The site on this aldehyde-activating protein from Alphaproteobacteria posed a mixed chemical problem. Its loops were rich in aspartate and glutamate but interspersed with hydrophobic side chains, and an adjoining helix carried both kinds of charge. An antibody Fv had to cover the nonpolar parts while compensating polar groups for the water they lost.

Target sequence: MKLPLRGGCQCGAIRYEISKQPLTLYCCHCTTCQQQSSSAFGLSMLVERDGFRFTQGAPSAFSIPTDSKSNKLGLFCDKCGTRIANDTEGRPALSLKAGSLDDRARLRPVGHIWVKSAQDWMAFEDDTLIYEGPPDDSYYALMERWTAQELTDKPTS

Starting Fv: VH: QVQLVQSGAEVKKPGASVKVSCKGSGYGFTERIMHWVRQAPGQRLEWIGEIDPLIGSAKYNQKFKGRVTLTVDISASTAYMELSSLRSEDTAVYYCARYEFRKKISRDIWGQGTLVTVSS VL: DVVMTQSPLSLPVTPGEPASISCRSSQSLINPLGENSLNWYLQKPGQSPQLLIYGDGYRTSGVPDRFSGSGSGTDFTLKISRVEAEDVGVYYCMQTVEYPRTFGQGTKVEIK

Structure prediction before any mutation:
């Protein structure tokens, strides 16, 4: 993707910038992501923390229930409700809600996680990664598929 | 109905090569990584490597020092493991495996195993 | 390489009784998203291995709820609340946080 990536909330009170290539892009079908996104799934882009900064405003946060002991925060704009990211403090990466990017029309996820709770009408392409729950390989296949897609997907238009 | 069917047992001399095939059926071949694992008689499971069948990217256990090569033929839904410069300690059962998911049904699928015997 | 150490290596059990298997890693198995990267496999006599539990204690389809996984970081436990005769075999833990993937030594569960 062409850096820097920029995005923010619908009302413009919160803006951010991404200065490093995203690690991967995937759909999470867990019931928490369905509720948090008000959608069939959450569209998650893993980004390195040291390549992410807010350029305007500061998000509000709420605690996200998890099966782990980690404190996971949902970041959002309290003026317009736009979800920005899920962030576990102290971790080297955060999960961006990719719909908040300015340039989102060409986002193409490389896999699906938590498909055990996917809505029954979901259809998956043959060349996508599929996981019942969280990835059992520490996200490495999702990251490699993303890198390969970025190197070969050079649109001429 | 989802299956991984491996090629038959092989007997090899030291220094030879072996190529084990693993044919998948009843699933989307590129949906998950294919893993290769071996088990020498009386020993623990040992991870050999894995291959992403879509992009052809492979990862190897350095224990094998470039003696192993993993490949796929997507059109045949078949993965291959080739092990060269065989030694007597390479005598083992070799498995291919992948995690398989169909909506509301998920589990790993393992091939039946391929016994490779290295003896002079 | 991440070293995985299981205990006990042999576990004779009486049917109906609980069983517990420990797995320790030489380093943390927590991935960048704060999730545990530890799988449990059962290899029944004469069979290929099968995945029982992965990640933060998730059971695969068809695994009875008498099997549970717990632990975090470097110390993990597989529990069988009431052992049945069909549970005999060798249990392996495996880490997925780093390459190469590495297995524990195995714990042989057998009926006394």
């Amino acid at each position: 993707m062409k850096l820097p990536l920029r995005g923010g909330c619908q009302c413009g009170a919160i803006r951010y910038e991404i200065s490093k290539q995203p690690l991967t892009l995937y759909c999470c079908h867990c019931t928490t992501c369905q509720q948090q996104s008000s959608s069939a799934f959450g569209l998650s882009m893993l980004v390195e923390r040291d390549g992410f900064r807010f350029t305007q405003g500061a998000p509000s946060a709420f605690s996200i229930p998890t099966d782990s002991k980690s404190n996971k925060l949902g970041l959002f704009c309290d003026k317009c409700g736009t979800r920005i990211a899920n962030d576990t403090e102290g971790r080297p990466a955060l999960s961006l809600k990719a719909g908040s990017l300015d340039d989102r029309a060409r986002l193409r996820p490389v896999g699906h996680i938590w498909v055990k709770s996917a809505q029954d009408w979901m259809a998956f392409e043959d060349d996508t990664l599929i996981y019942e729950g969280p990835p059992d390989d520490s996200y490495y296949a999702l990251m490699e598929r993303w890198t390969a897609q970025e190197l070969t997907d050079k649109p001429t238009s | 109905q989802v299956q991984l069917v491996q090629s038959g047992a092989e007997v090899k001399k030291p220094g030879a090569s072996v190529k084990v095939s693993c044919k998948g059926s009843g699933y989307g071949f590129t949906e998950r990584i294919m893993h290769w694992v071996r088990q020498a008689p009386g020993q623990r499971l040992e991870w050999i490597g894995e291959i992403d069948p879509l992009i052809g990217s492979a990862k190897y256990n350095q224990k094998f020092k470039g003696r192993v090569t993993l490949t796929v033929d997507i059109s045949a839904s078949t993965a291959y493991m080739e092990l060269s410069s065989l030694r007597s300690e390479d005598t083992a059962v070799y498995y291919c495996a992948r995690y398989e998911f169909r909506k509301k049904i998920s589990r790993d699928i393992w091939g039946q195993g391929t016994l490779v015997t290295v003896s002079s | 390489d991440v070293v995985m150490t299981q205990s006990p290596l042999s576990l004779p059990v009486t049917p109906g009784e609980p069983a517990s298997i420990s797995c320790r890693s030489s380093q943390s198995l927590i991935n960048p998203l704060g999730e545990n990267s530890l799988n449990w496999y059962l290899q029944k006599p004469g069979q290929s291995p099968q995945l029982l539990i992965y990640g933060d204690g998730y059971r695969t389809s068809g695994v009875p709820d008498r099997f549970s996984g717990s632990g975090s970081g470097t110390d993990f436990t597989l529990k069988i609340s009431r052992v049945e005769a069909e549970d005999v075999g060798v249990y392996y833990c495996m880490q997925t946080v780093e390459y190469p993937r590495t297995f524990g030594q195995g714990t042989k569960v057998e009926i006394k």

Structures and effects on binding were all computed rather than measured, with each outcome resting on an interface score. HC and LC mark the binder's heavy and light chains, each numbered sequentially; unprefixed residues belong to the target.

## Mutant 1

HC R32Q/LC P32I ranked far better than the start. In CDR-H1, arginine had touched Y131 and formed a salt bridge with D136; glutamine instead hydrogen-bonded to the I130 backbone. In CDR-L1, isoleucine settled against P92 and A93, which proline had only grazed, and LC I30 engaged R91. Either loop could have supplied the gain, and both swaps were kept.

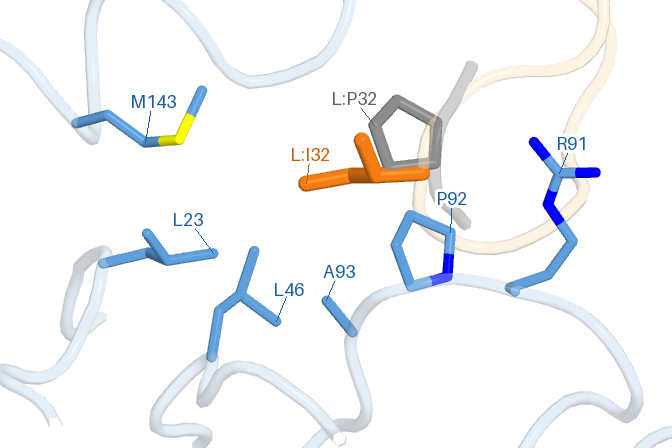
LC P32I is shown near target R91, P92 and A93, with the old side chain gray, the new one orange and target residues blue. Only one of the repeated predictions is pictured each time, with dashes for its possible hydrogen bonds; the text follows the consensus of the predictions, so the two can differ.

## Mutant 2

HC Q32L/LC Y99W was far inferior to the running best by the score. Leucine could not make glutamine's hydrogen bond to the I130 backbone, and HC F101 lost its packing against V115 and I130. Tryptophan still met Y140, making the leucine the likelier culprit. Both swaps were dropped.

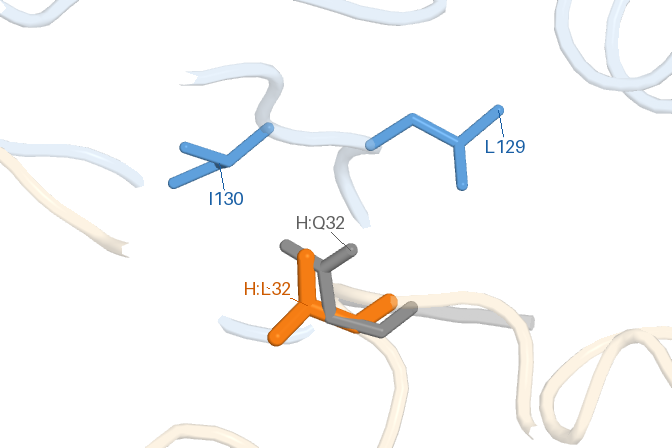
HC Q32L is shown beside target L129 and I130.

## Mutant 3

HC T30A/LC V97I left the ranking essentially unchanged and was not kept. Alanine gave up threonine's hydrogen bond to the D126 backbone but preserved the main-chain bond to R145. Isoleucine bonded to Y140 through its backbone, where valine had merely brushed S138. The effects may have been small or offsetting.

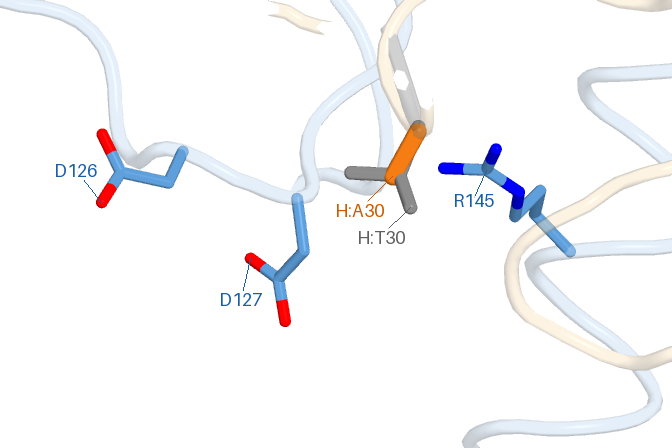
HC T30A is shown with target D126, D127 and R145.

## Mutant 4

HC F101W/LC V97D ranked worse and was discarded. In CDR-H3, tryptophan retained phenylalanine's contacts with V115, I130 and E132 while exchanging K116 for F124. Aspartate added hydrogen bonds to S138 and Y140. These contacts did not readily explain the decline, though a new carboxylate near an acidic loop may have been costly.

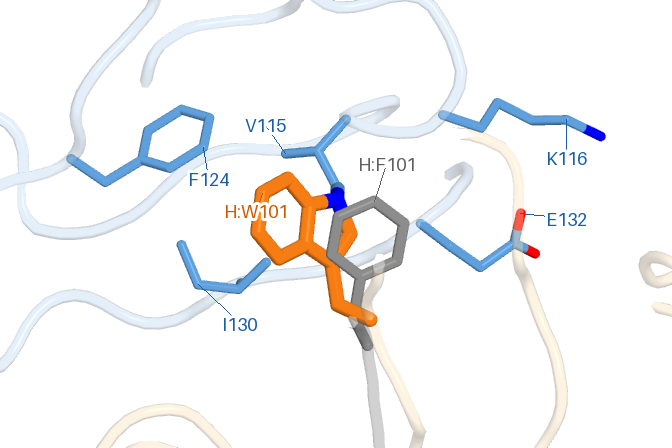
HC F101W is shown among target V115, K116, F124, I130 and E132.

## Mutant 5

HC E31N/HC F101Y was superior by the score and became the running best. Glutamate had sat near the like charge of D126; neutral asparagine hydrogen-bonded to the backbone of E125, D126 and T128. Tyrosine stayed against V115 and I130, leaving K116 and E132 for F124. Trading repulsion for hydrogen bonds plausibly helped, but the ring's share could not be separated.

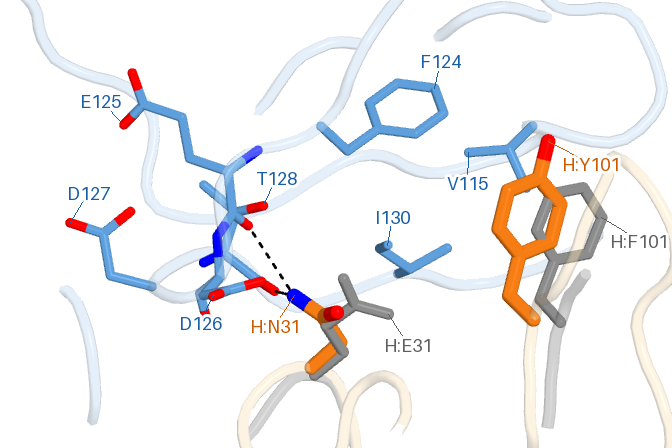
HC E31N/HC F101Y is shown with target V115, F124, E125, D126, T128 and I130.

## Mutant 6

With LC L33Y/LC E35D, the design ranked worse. Tyrosine occupied leucine's place against L46, A93 and Y139 but lost the main-chain hydrogen bond to T88. Aspartate, shorter than glutamate, no longer bonded to Y139. Neighbouring contacts with R91 and A93 also disappeared, suggesting a poorer seating of CDR-L1. Neither swap was kept.

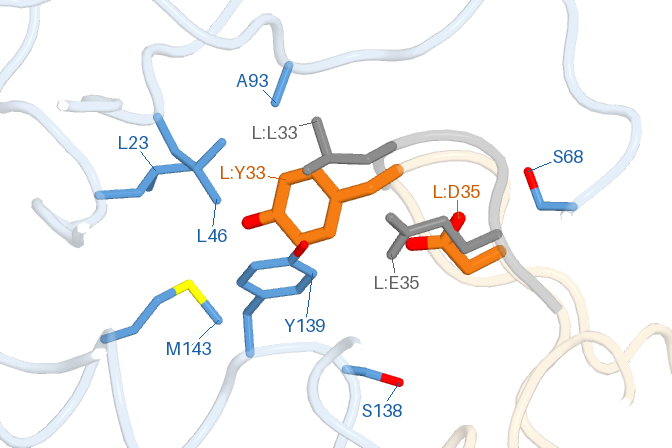
LC L33Y/LC E35D is shown near target L46, S68, A93 and Y139.

## Mutant 7

HC I33L/HC I55K proved inferior by the score and was set aside. Leucine held A141 but lost L129. Lysine only skimmed A148, whereas isoleucine had lain against both E144 and A148, and the HC S57 hydrogen bond to E144 vanished. Looser nonpolar packing at either position was a plausible cause.

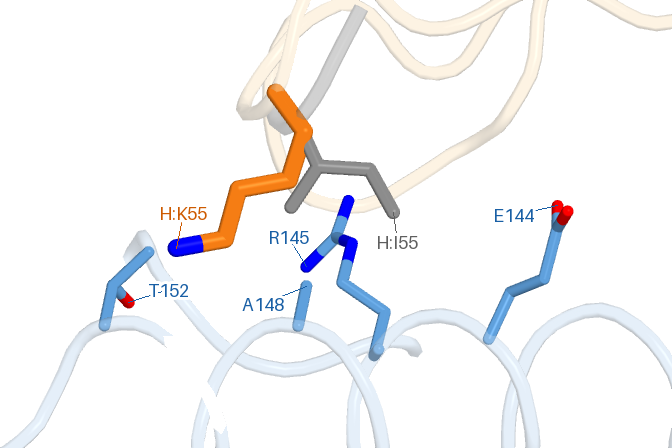
HC I55K is shown alongside target E144, R145 and A148.

## Mutant 8

HC N31D/LC V97I ranked worse, so the running best stood. Aspartate preserved the I130 contacts but lost asparagine's bonds to the backbone of E125, D126 and T128. Isoleucine kept valine's main-chain bond to Y140. Suspicion therefore fell on aspartate, which lacks the amide's hydrogen-bond donor and returned negative charge to an acidic neighbourhood.

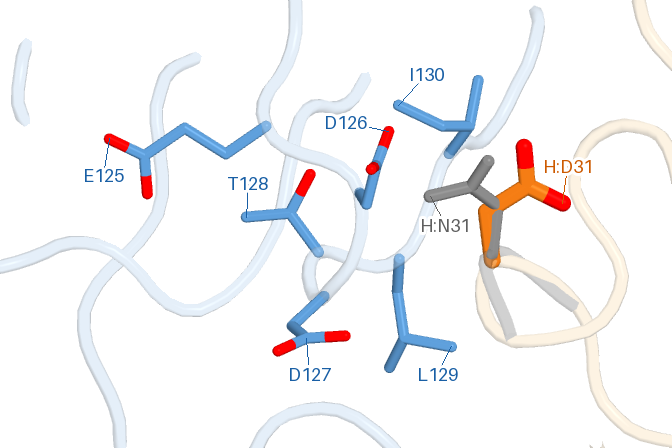
HC N31D is shown with target E125, D126, T128 and I130.

## Mutant 9

HC N31D/LC Y54F was inferior by the score and was not retained. Aspartate again forfeited the amide's bonds to the target backbone. In the light-chain framework, phenylalanine still rested on G133 and P134 but lacked tyrosine's hydrogen bonds to E132 and the G133 backbone. The repeated decline implicated HC N31D, leaving the hydroxyl's own value unresolved.

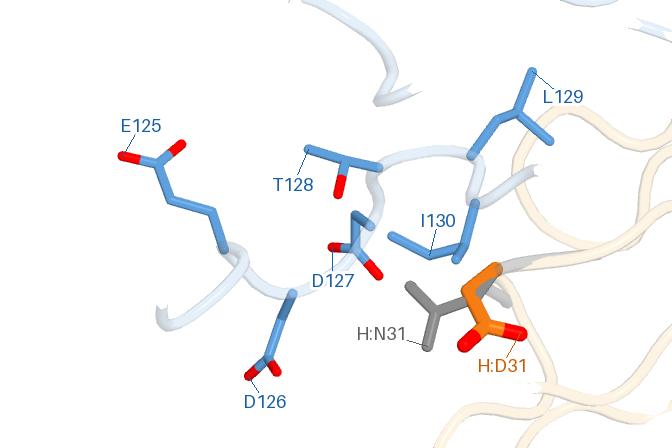
HC N31D is shown against the target stretch from E125 to I130.

## Mutant 10

LC S61R/LC Y99F ranked about level with the running best, which stayed in place. Arginine, like serine, made only glancing contact with E132 and formed no salt bridge. Phenylalanine lay against Y140 as tyrosine had, suggesting that this hydroxyl mattered little.

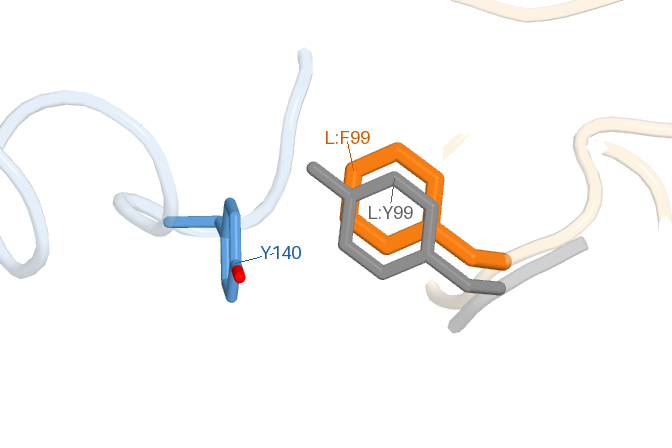
LC Y99F is shown next to target Y140.

## Mutant 11

HC R102K/LC V97L made no appreciable difference to the ranking. Neither arginine nor lysine held a lasting contact with the target. Leucine lost valine's main-chain bond to Y140 and only brushed S138, so that bond appeared dispensable. Neither swap was carried forward.

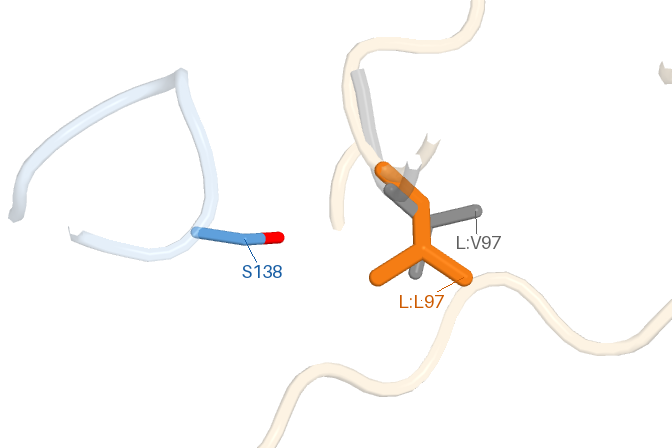
LC V97L is shown near target S138.

## Mutant 12

For HC K59R/LC Y99Q, the ranking was about the same. Glutamine abandoned tyrosine's contact with Y140, while arginine moved onto that ring at the expense of lysine's salt bridge to E144. LC R101 also gained a salt bridge to D136. Gains may have balanced losses, and the running best remained.

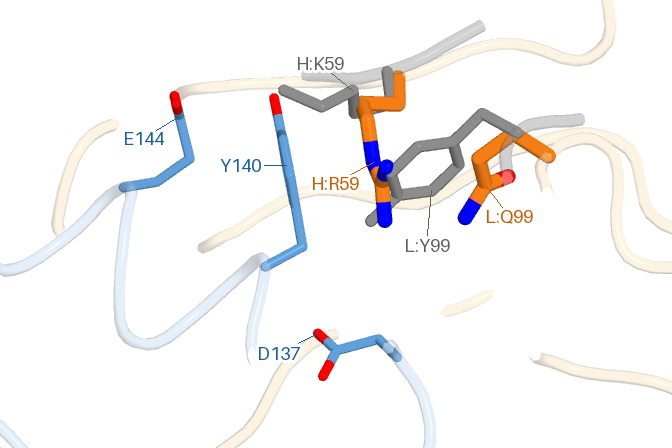
HC K59R/LC Y99Q is shown with target D137, Y140 and E144.

## Mutant 13

HC D52T/HC Y101H ranked far worse and was rejected. Threonine removed aspartate's salt bridge to R145, and HC T30 also lost its bond to that arginine. Histidine kept V115 and I130 but, unlike tyrosine, did not reach F124. Either the missing charge pair or the smaller, more polar ring could have driven the fall.

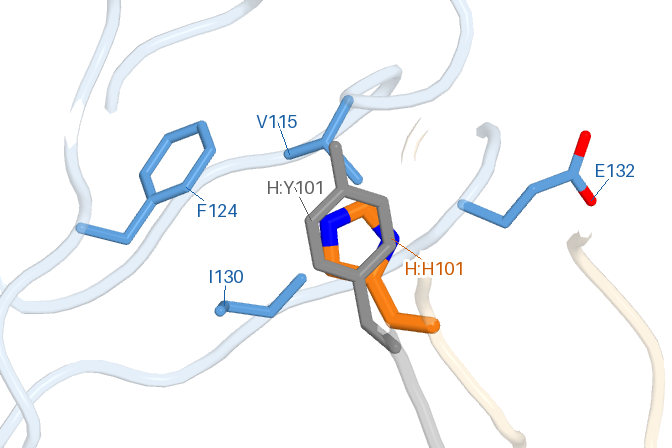
HC Y101H is shown among target V115, F124, I130 and E132.

## Mutant 14

HC S106F/LC T60F ranked better, and both swaps joined the running best. Serine had packed only against E132; the CDR-H3 phenylalanine also covered V115, I130 and Y131. The CDR-L2 phenylalanine pressed against E132, which threonine had scarcely reached, and LC S61 gained a main-chain bond there. The broader packing apparently outweighed a lost salt bridge between HC K104 and D120.

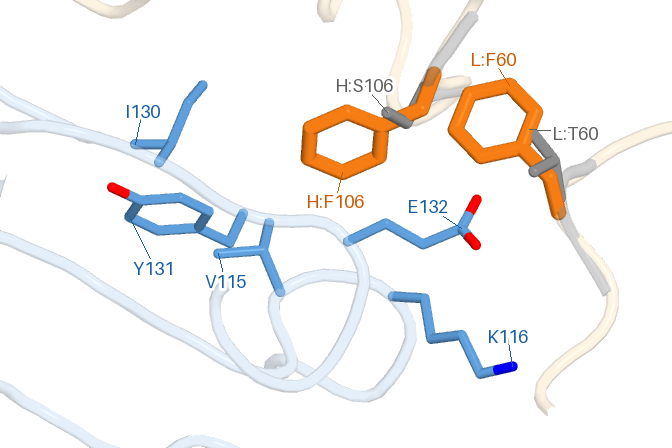
HC S106F/LC T60F is shown with target V115, I130, Y131 and E132.

## Mutant 15

HC I55W/LC R101W was comparable by the score and was not adopted. The heavy-chain tryptophan kept isoleucine's contacts with R145 and A148 but traded E144 for T152, while HC S57 lost its bond to E144. The light-chain tryptophan touched D137, as arginine had, and added Y140. Together, the larger rings brought no net predicted benefit.

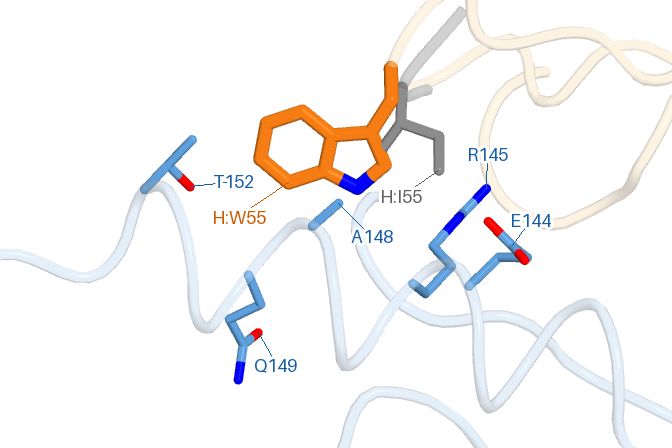
HC I55W is shown beside target E144, R145, A148 and T152.

## The final design

Mutant 14 was the overall best and ranked far better than the start, with a confidently predicted interface. It carried HC E31N/R32Q/F101Y/S106F and LC P32I/T60F.

Final Fv: VH: QVQLVQSGAEVKKPGASVKVSCKGSGYGFTNQIMHWVRQAPGQRLEWIGEIDPLIGSAKYNQKFKGRVTLTVDISASTAYMELSSLRSEDTAVYYCARYEYRKKIFRDIWGQGTLVTVSS VL: DVVMTQSPLSLPVTPGEPASISCRSSQSLINILGENSLNWYLQKPGQSPQLLIYGDGYRFSGVPDRFSGSGSGTDFTLKISRVEAEDVGVYYCMQTVEYPRTFGQGTKVEIK

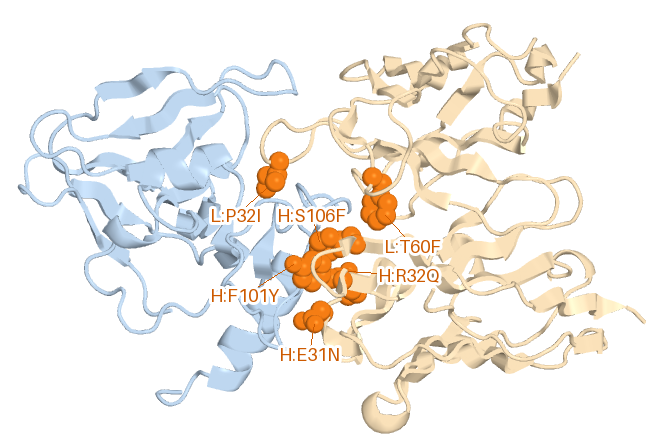
The whole final complex is shown with the target pale blue, the binder pale orange and side chains that differ from the start as orange spheres.

## What the predictions favored

Because swaps came in pairs, individual preferences remained inferences. Along the acidic loop from E125 to I130, the predictions favored neutral amides, HC N31 and HC Q32, that bonded to the target backbone. Over V115, F124 and I130 they favored aromatic cover from HC Y101 and HC F106, with LC Y54 and LC F60 against nearby E132. The helix suited an acid, HC D52, opposite R145, flanked by nonpolar HC I33 and HC I55. Around L46, A93 and Y139, the preferred CDR-L1 combined aliphatic LC I32 and LC L33 with the polar reach of LC E35.

The changes to avoid, each seen in a lower-ranked pair, included an acid at HC 31, leucine at HC 32 or HC 33, loss of the HC 52 carboxylate, lysine at HC 55, histidine or tryptophan at HC 101, and a bulkier LC 33 with a shorter LC 35. LC 97 appeared tolerant of other aliphatic residues. Although the site was acidic, added positive charge brought no evident gain; the predictions rewarded hydrogen bonds to its backbone and close packing on its nonpolar patches.